Nanobody variants against the toxin RelE

The target was RelE from Bacillota, the toxin of a bacterial toxin-antitoxin pair. The site comprised its N-terminal strand and one face of a neighbouring helix. All structures and changes in binding described here were predicted, not measured.

Target sequence: MKVSRKFIHGELFEKQWKELGLTDENLRELQSILLENPKIGPVMQGTGRLRKVRYSYGNRGKSHCARVCYVDFEIKGTIFLIMVFAKNEMENLSKTEKNNIKLLIEKLEKIYVRKDV

Starting nanobody: QVQLVESGGGLVQPGGSLRLSCVASGFTLSDSDSVYVGWFRQAPGKEREGLSLIWSGSNGRTSYSDSVKGRFTISRDNAKNTVYLQMNSLKPEDTAVYYCVAGFGAGNYADSYWGQGTQVTVSS

Predicted starting complex, target first:
């Protein structure tokens, strides 16, 4: 039996992932966590459908934690990786930023959920 | 072709023990292409629950869910291409179908392969 998810990495996510020094190995771990439990991250209030999950990683003698923001379009078997922040950065999202994220997710839903292919 | 075959399930009384085995074929457990191997379970009417994993990219780091930590132990034998789950102090709420799972990642896709499952029943 095989279970699959497609991951779409937003441009902002890719930039932030690299800025945090996260590797392809870290990405595979994150994808595996989300593959097996797409609802692990609670929905962030004010964003509609954006979920946030803690991703713990460690190297150089210290543990680190990132906050990964994603949305799961289950019907299409697809997870969008939207943003990633260091632990302290996520707490600074304004109401305006959250509303803009909600609008982005609504656009993505129209584009990707409404397509059959 | 990736395949996982579980064995070792059965009926056991509360407080008892079982050891589950999962024989892998179509890939090598020490292969860097796999991300993890481990065990999930699903009780009737409930969502599947992850129990324990061995992660390949962290020198075989293991993880456990809170529901089984201290009672269950995951291990592997790379020479036999086999993963084990030692289950001790079993409780009625441990009754479920237990699945061996192997996860893989490739670019924009993540896949997991599941065995057929083995029934574990904990009852007086």
């Amino acid at each position: 039996m095989k279970v699959s998810r497609k991951f779409i990495h937003g441009e902002l996510f890719e930039k932030q992932w690299k800025e945090l020094g996260l590797t392809d190995e870290n990405l595979r771990e994150l994808q595996s966590i989300l593959l097996e439990n797409p609802k692990i991250g609670p929905v962030m209030q004010g964003t509609g459908r954006l979920r946030k999950v803690r991703y713990s990683y460690g190297n150089r003698g210290k543990s680190h934690c990132a906050r990964v923001c994603y949305v799961d379009f289950e019907i299409k078997g697809t997870i969008f990786l939207i943003m990633v922040f260091a632990k302290n950065e996520m707490e600074n999202l304004s109401k305006t930023e959250k509303n803009n994220i909600k609008l982005l997710i609504e656009k993505l839903e129209k584009i990707y959920v409404r397509k059959d292919v | 072709q990736v395949q996982l075959v579980e064995s070792g399930g059965g009926l056991v009384q509360p407080g008892g023990s079982l050891r589950l085995s999962c024989v892998a074929s179509g890939f090598t457990l020490s292969d860097s292409d796999s991300v993890y191997v481990g065990w999930f379970r699903q009780a009737p009417g409930k969502e599947r629950e992850g129990l324990s994993l061995i992660w390949s990219g962290s020198n075989g780091r293991t993880s456990y869910s809170d529901s089984v930590k201290g009672r269950f132990t995951i291990s592997r034998d790379n020479a036999k291409n086999t993963v084990y789950l030692q289950m001790n102090s079993l409780k009625p709420e441990d009754t479920a179908v237990y699945y061996c799972v192997a996860g893989f990642g490739a670019g924009n896709y993540a896949d997991s392969y599941w065995g057929q499952g083995t029934q574990v029943t904990v009852s007086s």

Residues are numbered sequentially along each chain, not by an antibody scheme. In the starting model, binder residues N108, A110 and S112 in CDR3 and W114 in the framework made backbone hydrogen bonds with target F7, R5, V3 and M1, respectively, as in an antiparallel sheet. The binder's V35 and Y36 in CDR1, F40 in the framework and W55 in CDR2 lay against the helix, while its R48 and R61 formed salt bridges with target E36 and E29. This was the first working design.

Predicted binding for the S112W variant showed a large loss relative to the working design. The serine had bonded to the backbone of target V3 and also to E36, linking strand and helix. With tryptophan, no reliable complex emerged, suggesting that this junction had no room for a bulky ring.

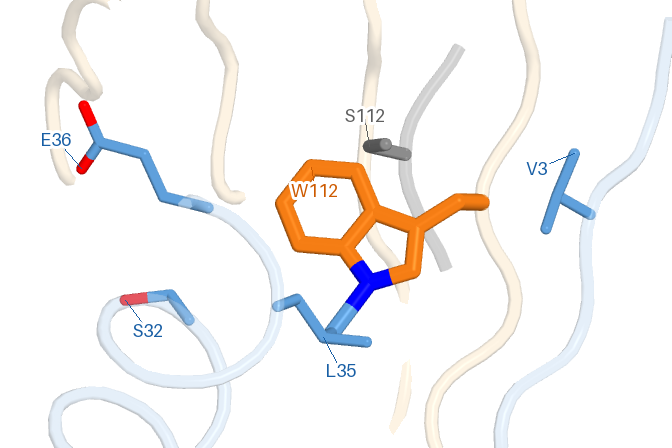
S112W near target V3, S32, L35 and E36, with the old side chain gray, the new one orange and target residues blue. In every panel, a dashed line is a polar contact in that particular model; some don't hold up in repeat predictions, and the text doesn't count them.

What V101I did, basically, was sharply reduce predicted binding. This valine at the base of CDR3 had only grazed target E36, yet the isoleucine variant could not be placed with confidence. So slight a contact did not explain the loss.

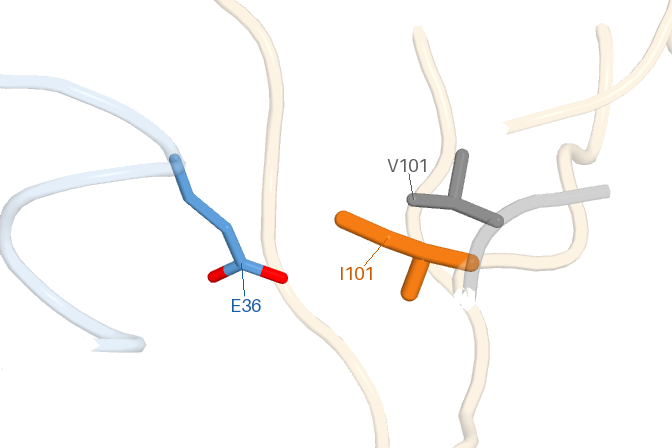
V101I beside target E36.

Introduced into the working design, Y109W produced a large loss in computed binding. The CDR3 tyrosine had rested against target K6, and the variant had no dependable binding mode. Keeping an aromatic ring was evidently not enough, perhaps because the larger indole fitted poorly beside the strand.

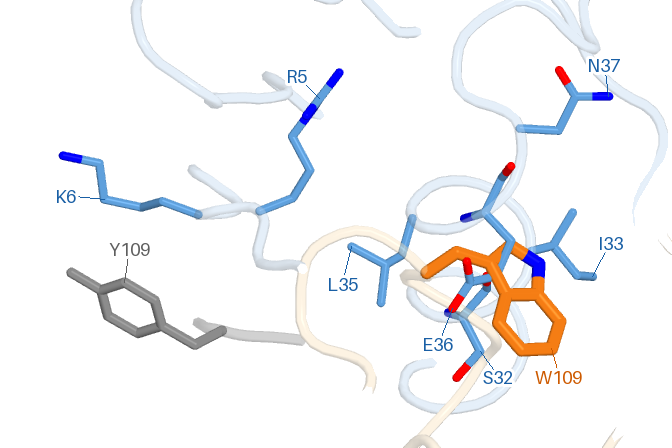
Y109W laid onto the earlier design's pose, with target R5, K6, S32, I33, L35, E36 and N37.

G103S presumably made the binder superior to the working design, going by predicted binding, and it was carried forward. The CDR3 glycine had made no steady target contact, whereas serine formed a hydrogen bond with target S32. Binder V35 also gained contact with target E29 and S32, and binder W55 with I33. In exchange, binder Y36 lost its packing against target E36, A110 its contact with F7, and D111 its salt bridge to K2. A small polar side chain apparently helped seat the binder on the helix.

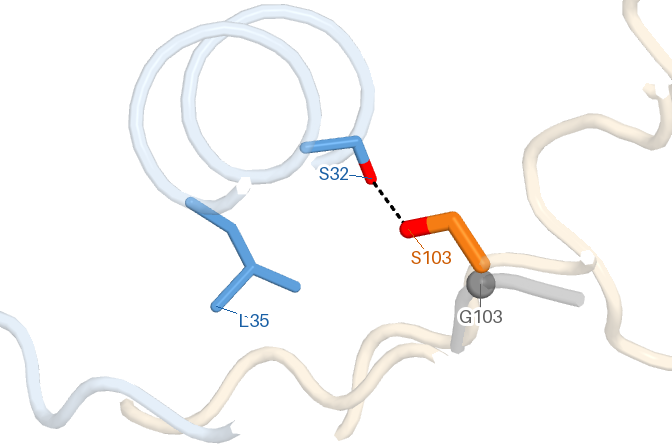
G103S with target S32 and L35.

The binder with Y36Q/N108Y was expected to bind far less avidly than the working design. Binder Y36 had leaned on target S32, and N108 had held one end of the strand pairing at target F7. The design gave no trustworthy complex, and because both parts of the interface changed together, neither replacement could be blamed individually.

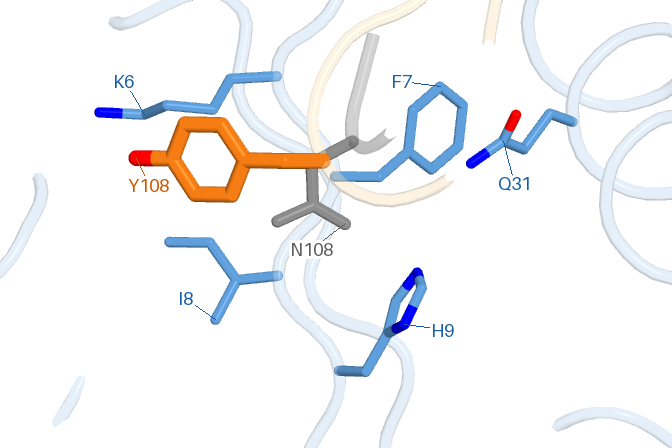
N108Y with target K6, F7, I8, H9 and Q31.

For W55Y, the result was a large drop in modelled binding relative to the working design. The CDR2 tryptophan had covered target E29 and I33, a helical turn apart, and with tyrosine the binder found no convincing position. The smaller ring may have been unable to span that surface.

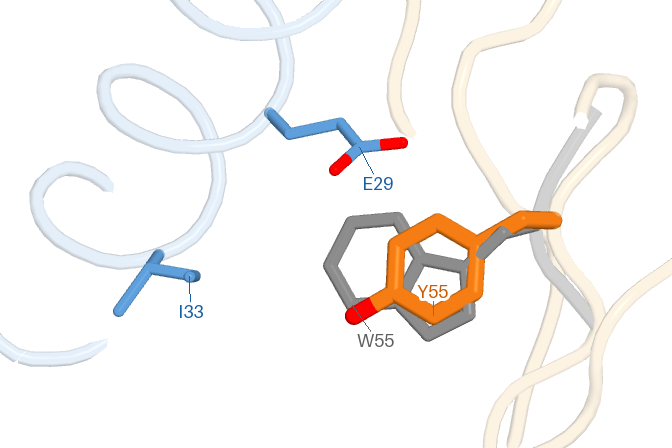
W55Y laid onto the earlier design's pose, with target E29 and I33.

What D111Y did was boost predicted binding, and it joined G103S in the working design. The CDR3 aspartate, already without its salt bridge, had touched target K2 and hydrogen-bonded to S4. Tyrosine lay against both, and binder A110 regained its contact with target F7. A broad ring over the lysine's aliphatic stem and the small serine probably suited this face of the strand better than a carboxylate, which is costly to strip of water.

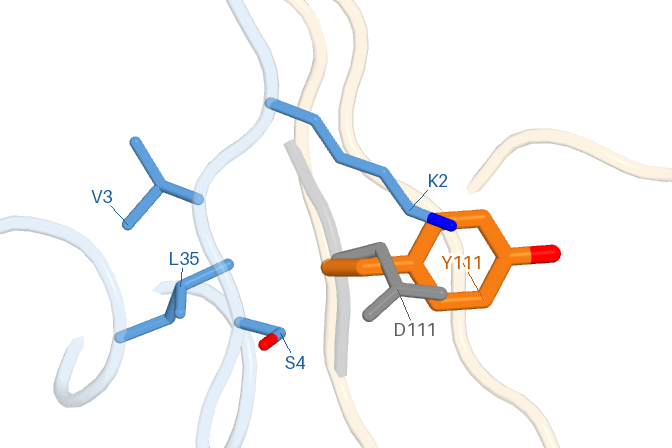
D111Y with target K2, V3, S4 and L35.

Placed in the new working design, Y113W produced a steep fall in computed binding. This CDR3 tyrosine had also lain against target K2, and the tryptophan variant could not be docked reliably. The space beside the lysine may have suited only the smaller ring.

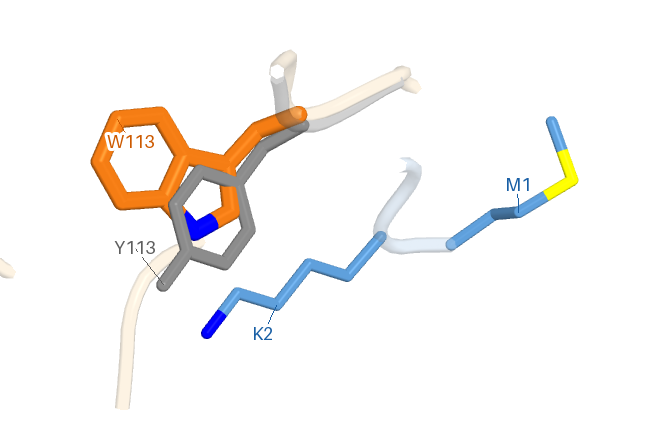
Y113W laid onto the earlier design's pose, with target M1 and K2.

In terms of predicted binding, W55T made the binder far inferior to the working design. No credible complex remained once the tryptophan over target E29 and I33 was gone. With both threonine and tyrosine faring badly, the position seemed to need the full breadth of the indole.

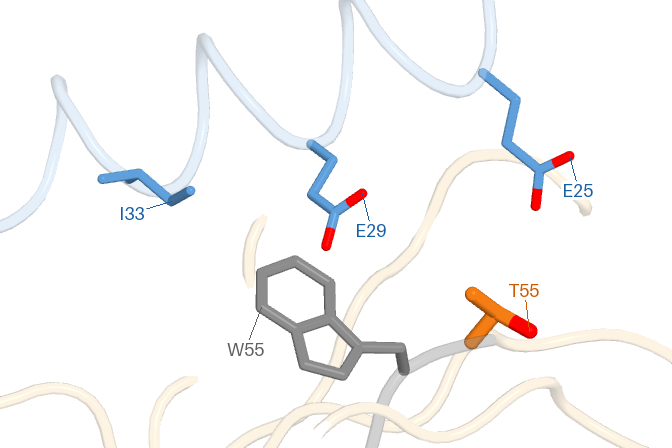
W55T with target E25, E29 and I33.

The binder with Y109G was predicted to bind much less avidly than the working design. Where tyrosine had pressed against target K6, glycine only brushed R5, K6 and F7. On the helix, binder V35 lost target S32 and binder W55 lost I33. Removing the side chain entirely may have loosened the paired segment, since glycine is a poor strand former.

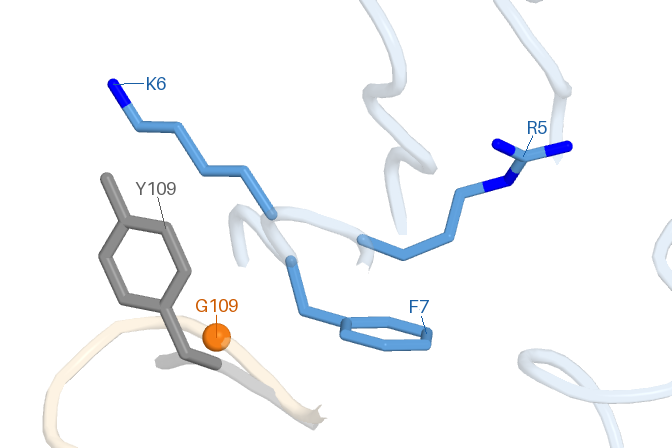
Y109G with target R5, K6 and F7.

Computed binding for the G105D variant came out far below that of the working design. The CDR3 glycine had scarcely reached target R28. Aspartate settled against it, but without a salt bridge, and binder V35, W55 and A110 lost contact with target E29, I33 and Q31, respectively. Accommodating the carboxylate seemingly disturbed the wider fit on the helix.

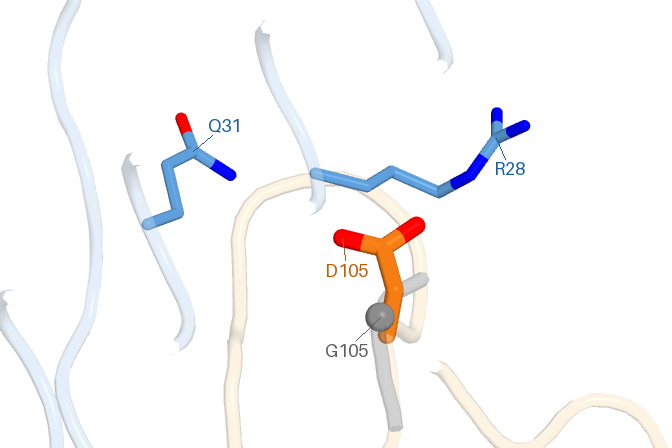
G105D with target R28 and Q31.

What G105S/Y109E did, basically, was improve modelled binding, and both replacements entered the working design. Binder S105 rested against target R28 and hydrogen-bonded to Q31, without the losses elsewhere seen with aspartate. Binder E109 gave up the tyrosine's packing against target K6 and only skimmed S4, R5 and K6. The contacts pointed toward the serine, although glutamate might have suited the basic surroundings while keeping the backbone firmer than glycine did. Neither replacement was tried alone, so the gain belonged to the pair.

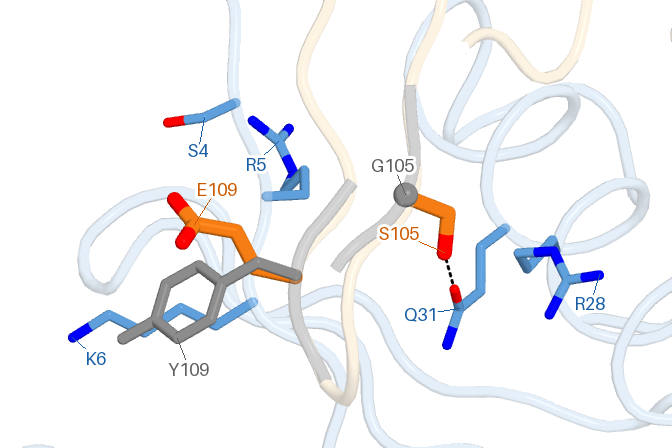
G105S/Y109E with target S4, R5, K6, R28 and Q31.

Introduced into that working design, S34V produced essentially no net change in predicted binding and was not kept. Neither residue at this CDR1 position held a steady target contact. A backbone hydrogen bond appeared between binder S58 and target E25, with no evident benefit.

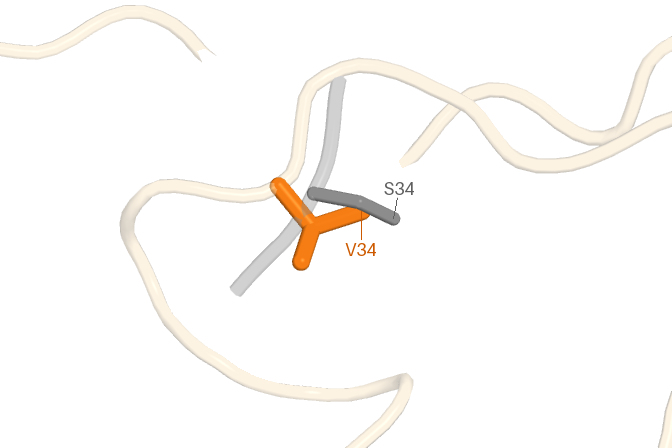
S34V, with no target residue close enough to be drawn.

N59G presumably left the binder on par with the working design, judging by computed binding, and it was also set aside. This CDR2 position made no lasting contact with the target as either asparagine or glycine, consistent with the neutral result.

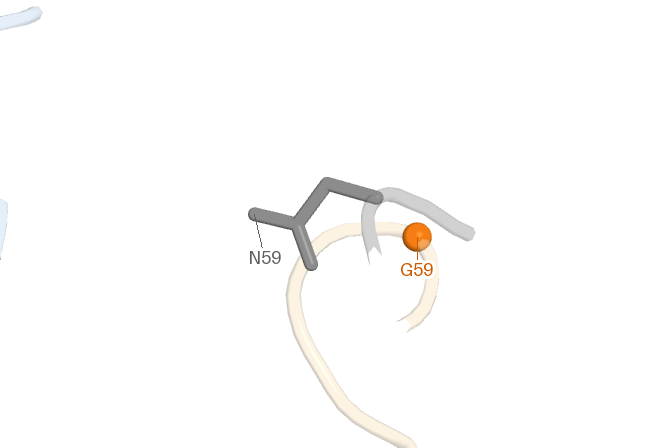
N59G, with no target residue near enough to be shown.

The binder with R61N was expected to bind about as avidly as the working design, which kept its arginine. The replacement removed the CDR2 salt bridge to target E29 and put no steady contact in its place. That bridge probably contributed little, as is common for charge pairs exposed to water.

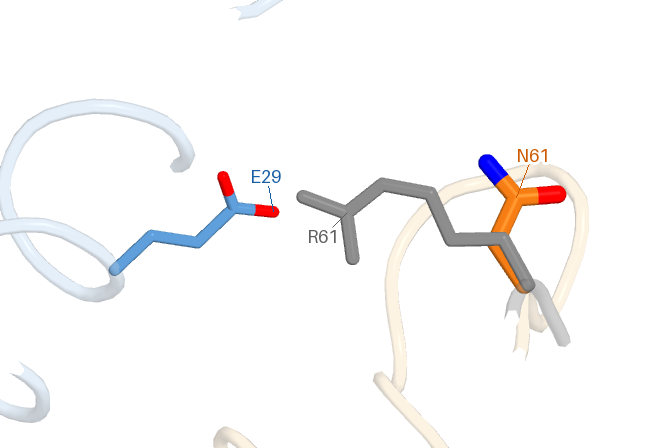
R61N with target E29.

For A110G, the result was a loss in predicted binding relative to the working design, so the alanine stayed. Glycine kept the backbone hydrogen bond to target R5 but lost the contacts with F7, Q31 and L35. The CDR3 alanine's methyl group likely filled a small hollow between the target's strand and helix.

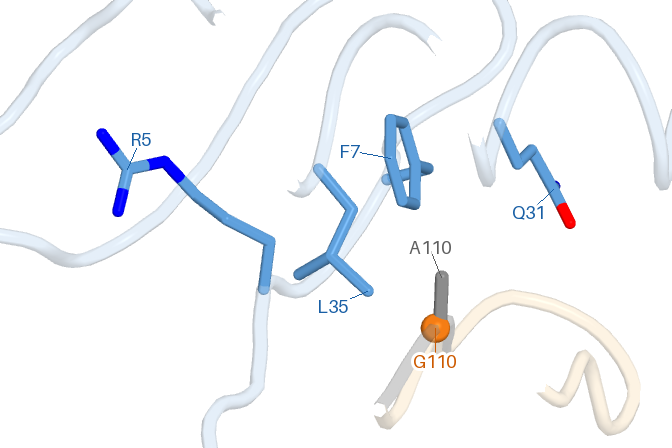
A110G with target R5, F7, Q31 and L35.

The best design overall carried G103S/G105S/Y109E/D111Y. It was predicted to bind far better than the start, with a confidently modelled interface.

Final nanobody: QVQLVESGGGLVQPGGSLRLSCVASGFTLSDSDSVYVGWFRQAPGKEREGLSLIWSGSNGRTSYSDSVKGRFTISRDNAKNTVYLQMNSLKPEDTAVYYCVASFSAGNEAYSYWGQGTQVTVSS

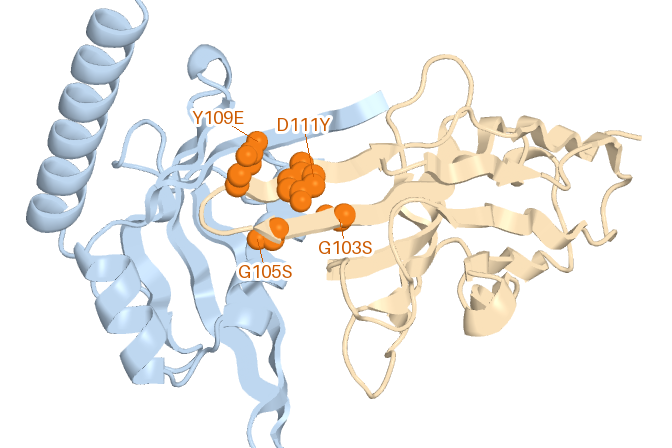
The whole final complex, with the target pale blue, the binder pale orange and the side chains that differ from the start as orange spheres.

The predictions favored a binder that paired with the target's N-terminal strand through the backbone of positions 108, 110, 112 and 114 while covering the adjacent helix. Along that segment, they favored small side chains toward the helix, with binder A110 against target F7, Q31 and L35 and binder S112 bonded to E36. Between these, they favored tyrosines at 111 and 113 over target K2. On the helix itself, the preferred binder had tryptophan at 55 across target E29 and I33 and serine at 103 bonded to S32, with its V35, Y36 and F40 completing the surface. Serine at 105, bonded to target Q31, was favored in combination with glutamate at 109.

The replacements tried at binder positions 34, 59 and 61 made little predicted difference. The predictions argued against tryptophan at 109, 112 or 113, glycine at 109 or 110, smaller residues at 55, isoleucine at 101, aspartate at 105 and the Y36Q/N108Y pair.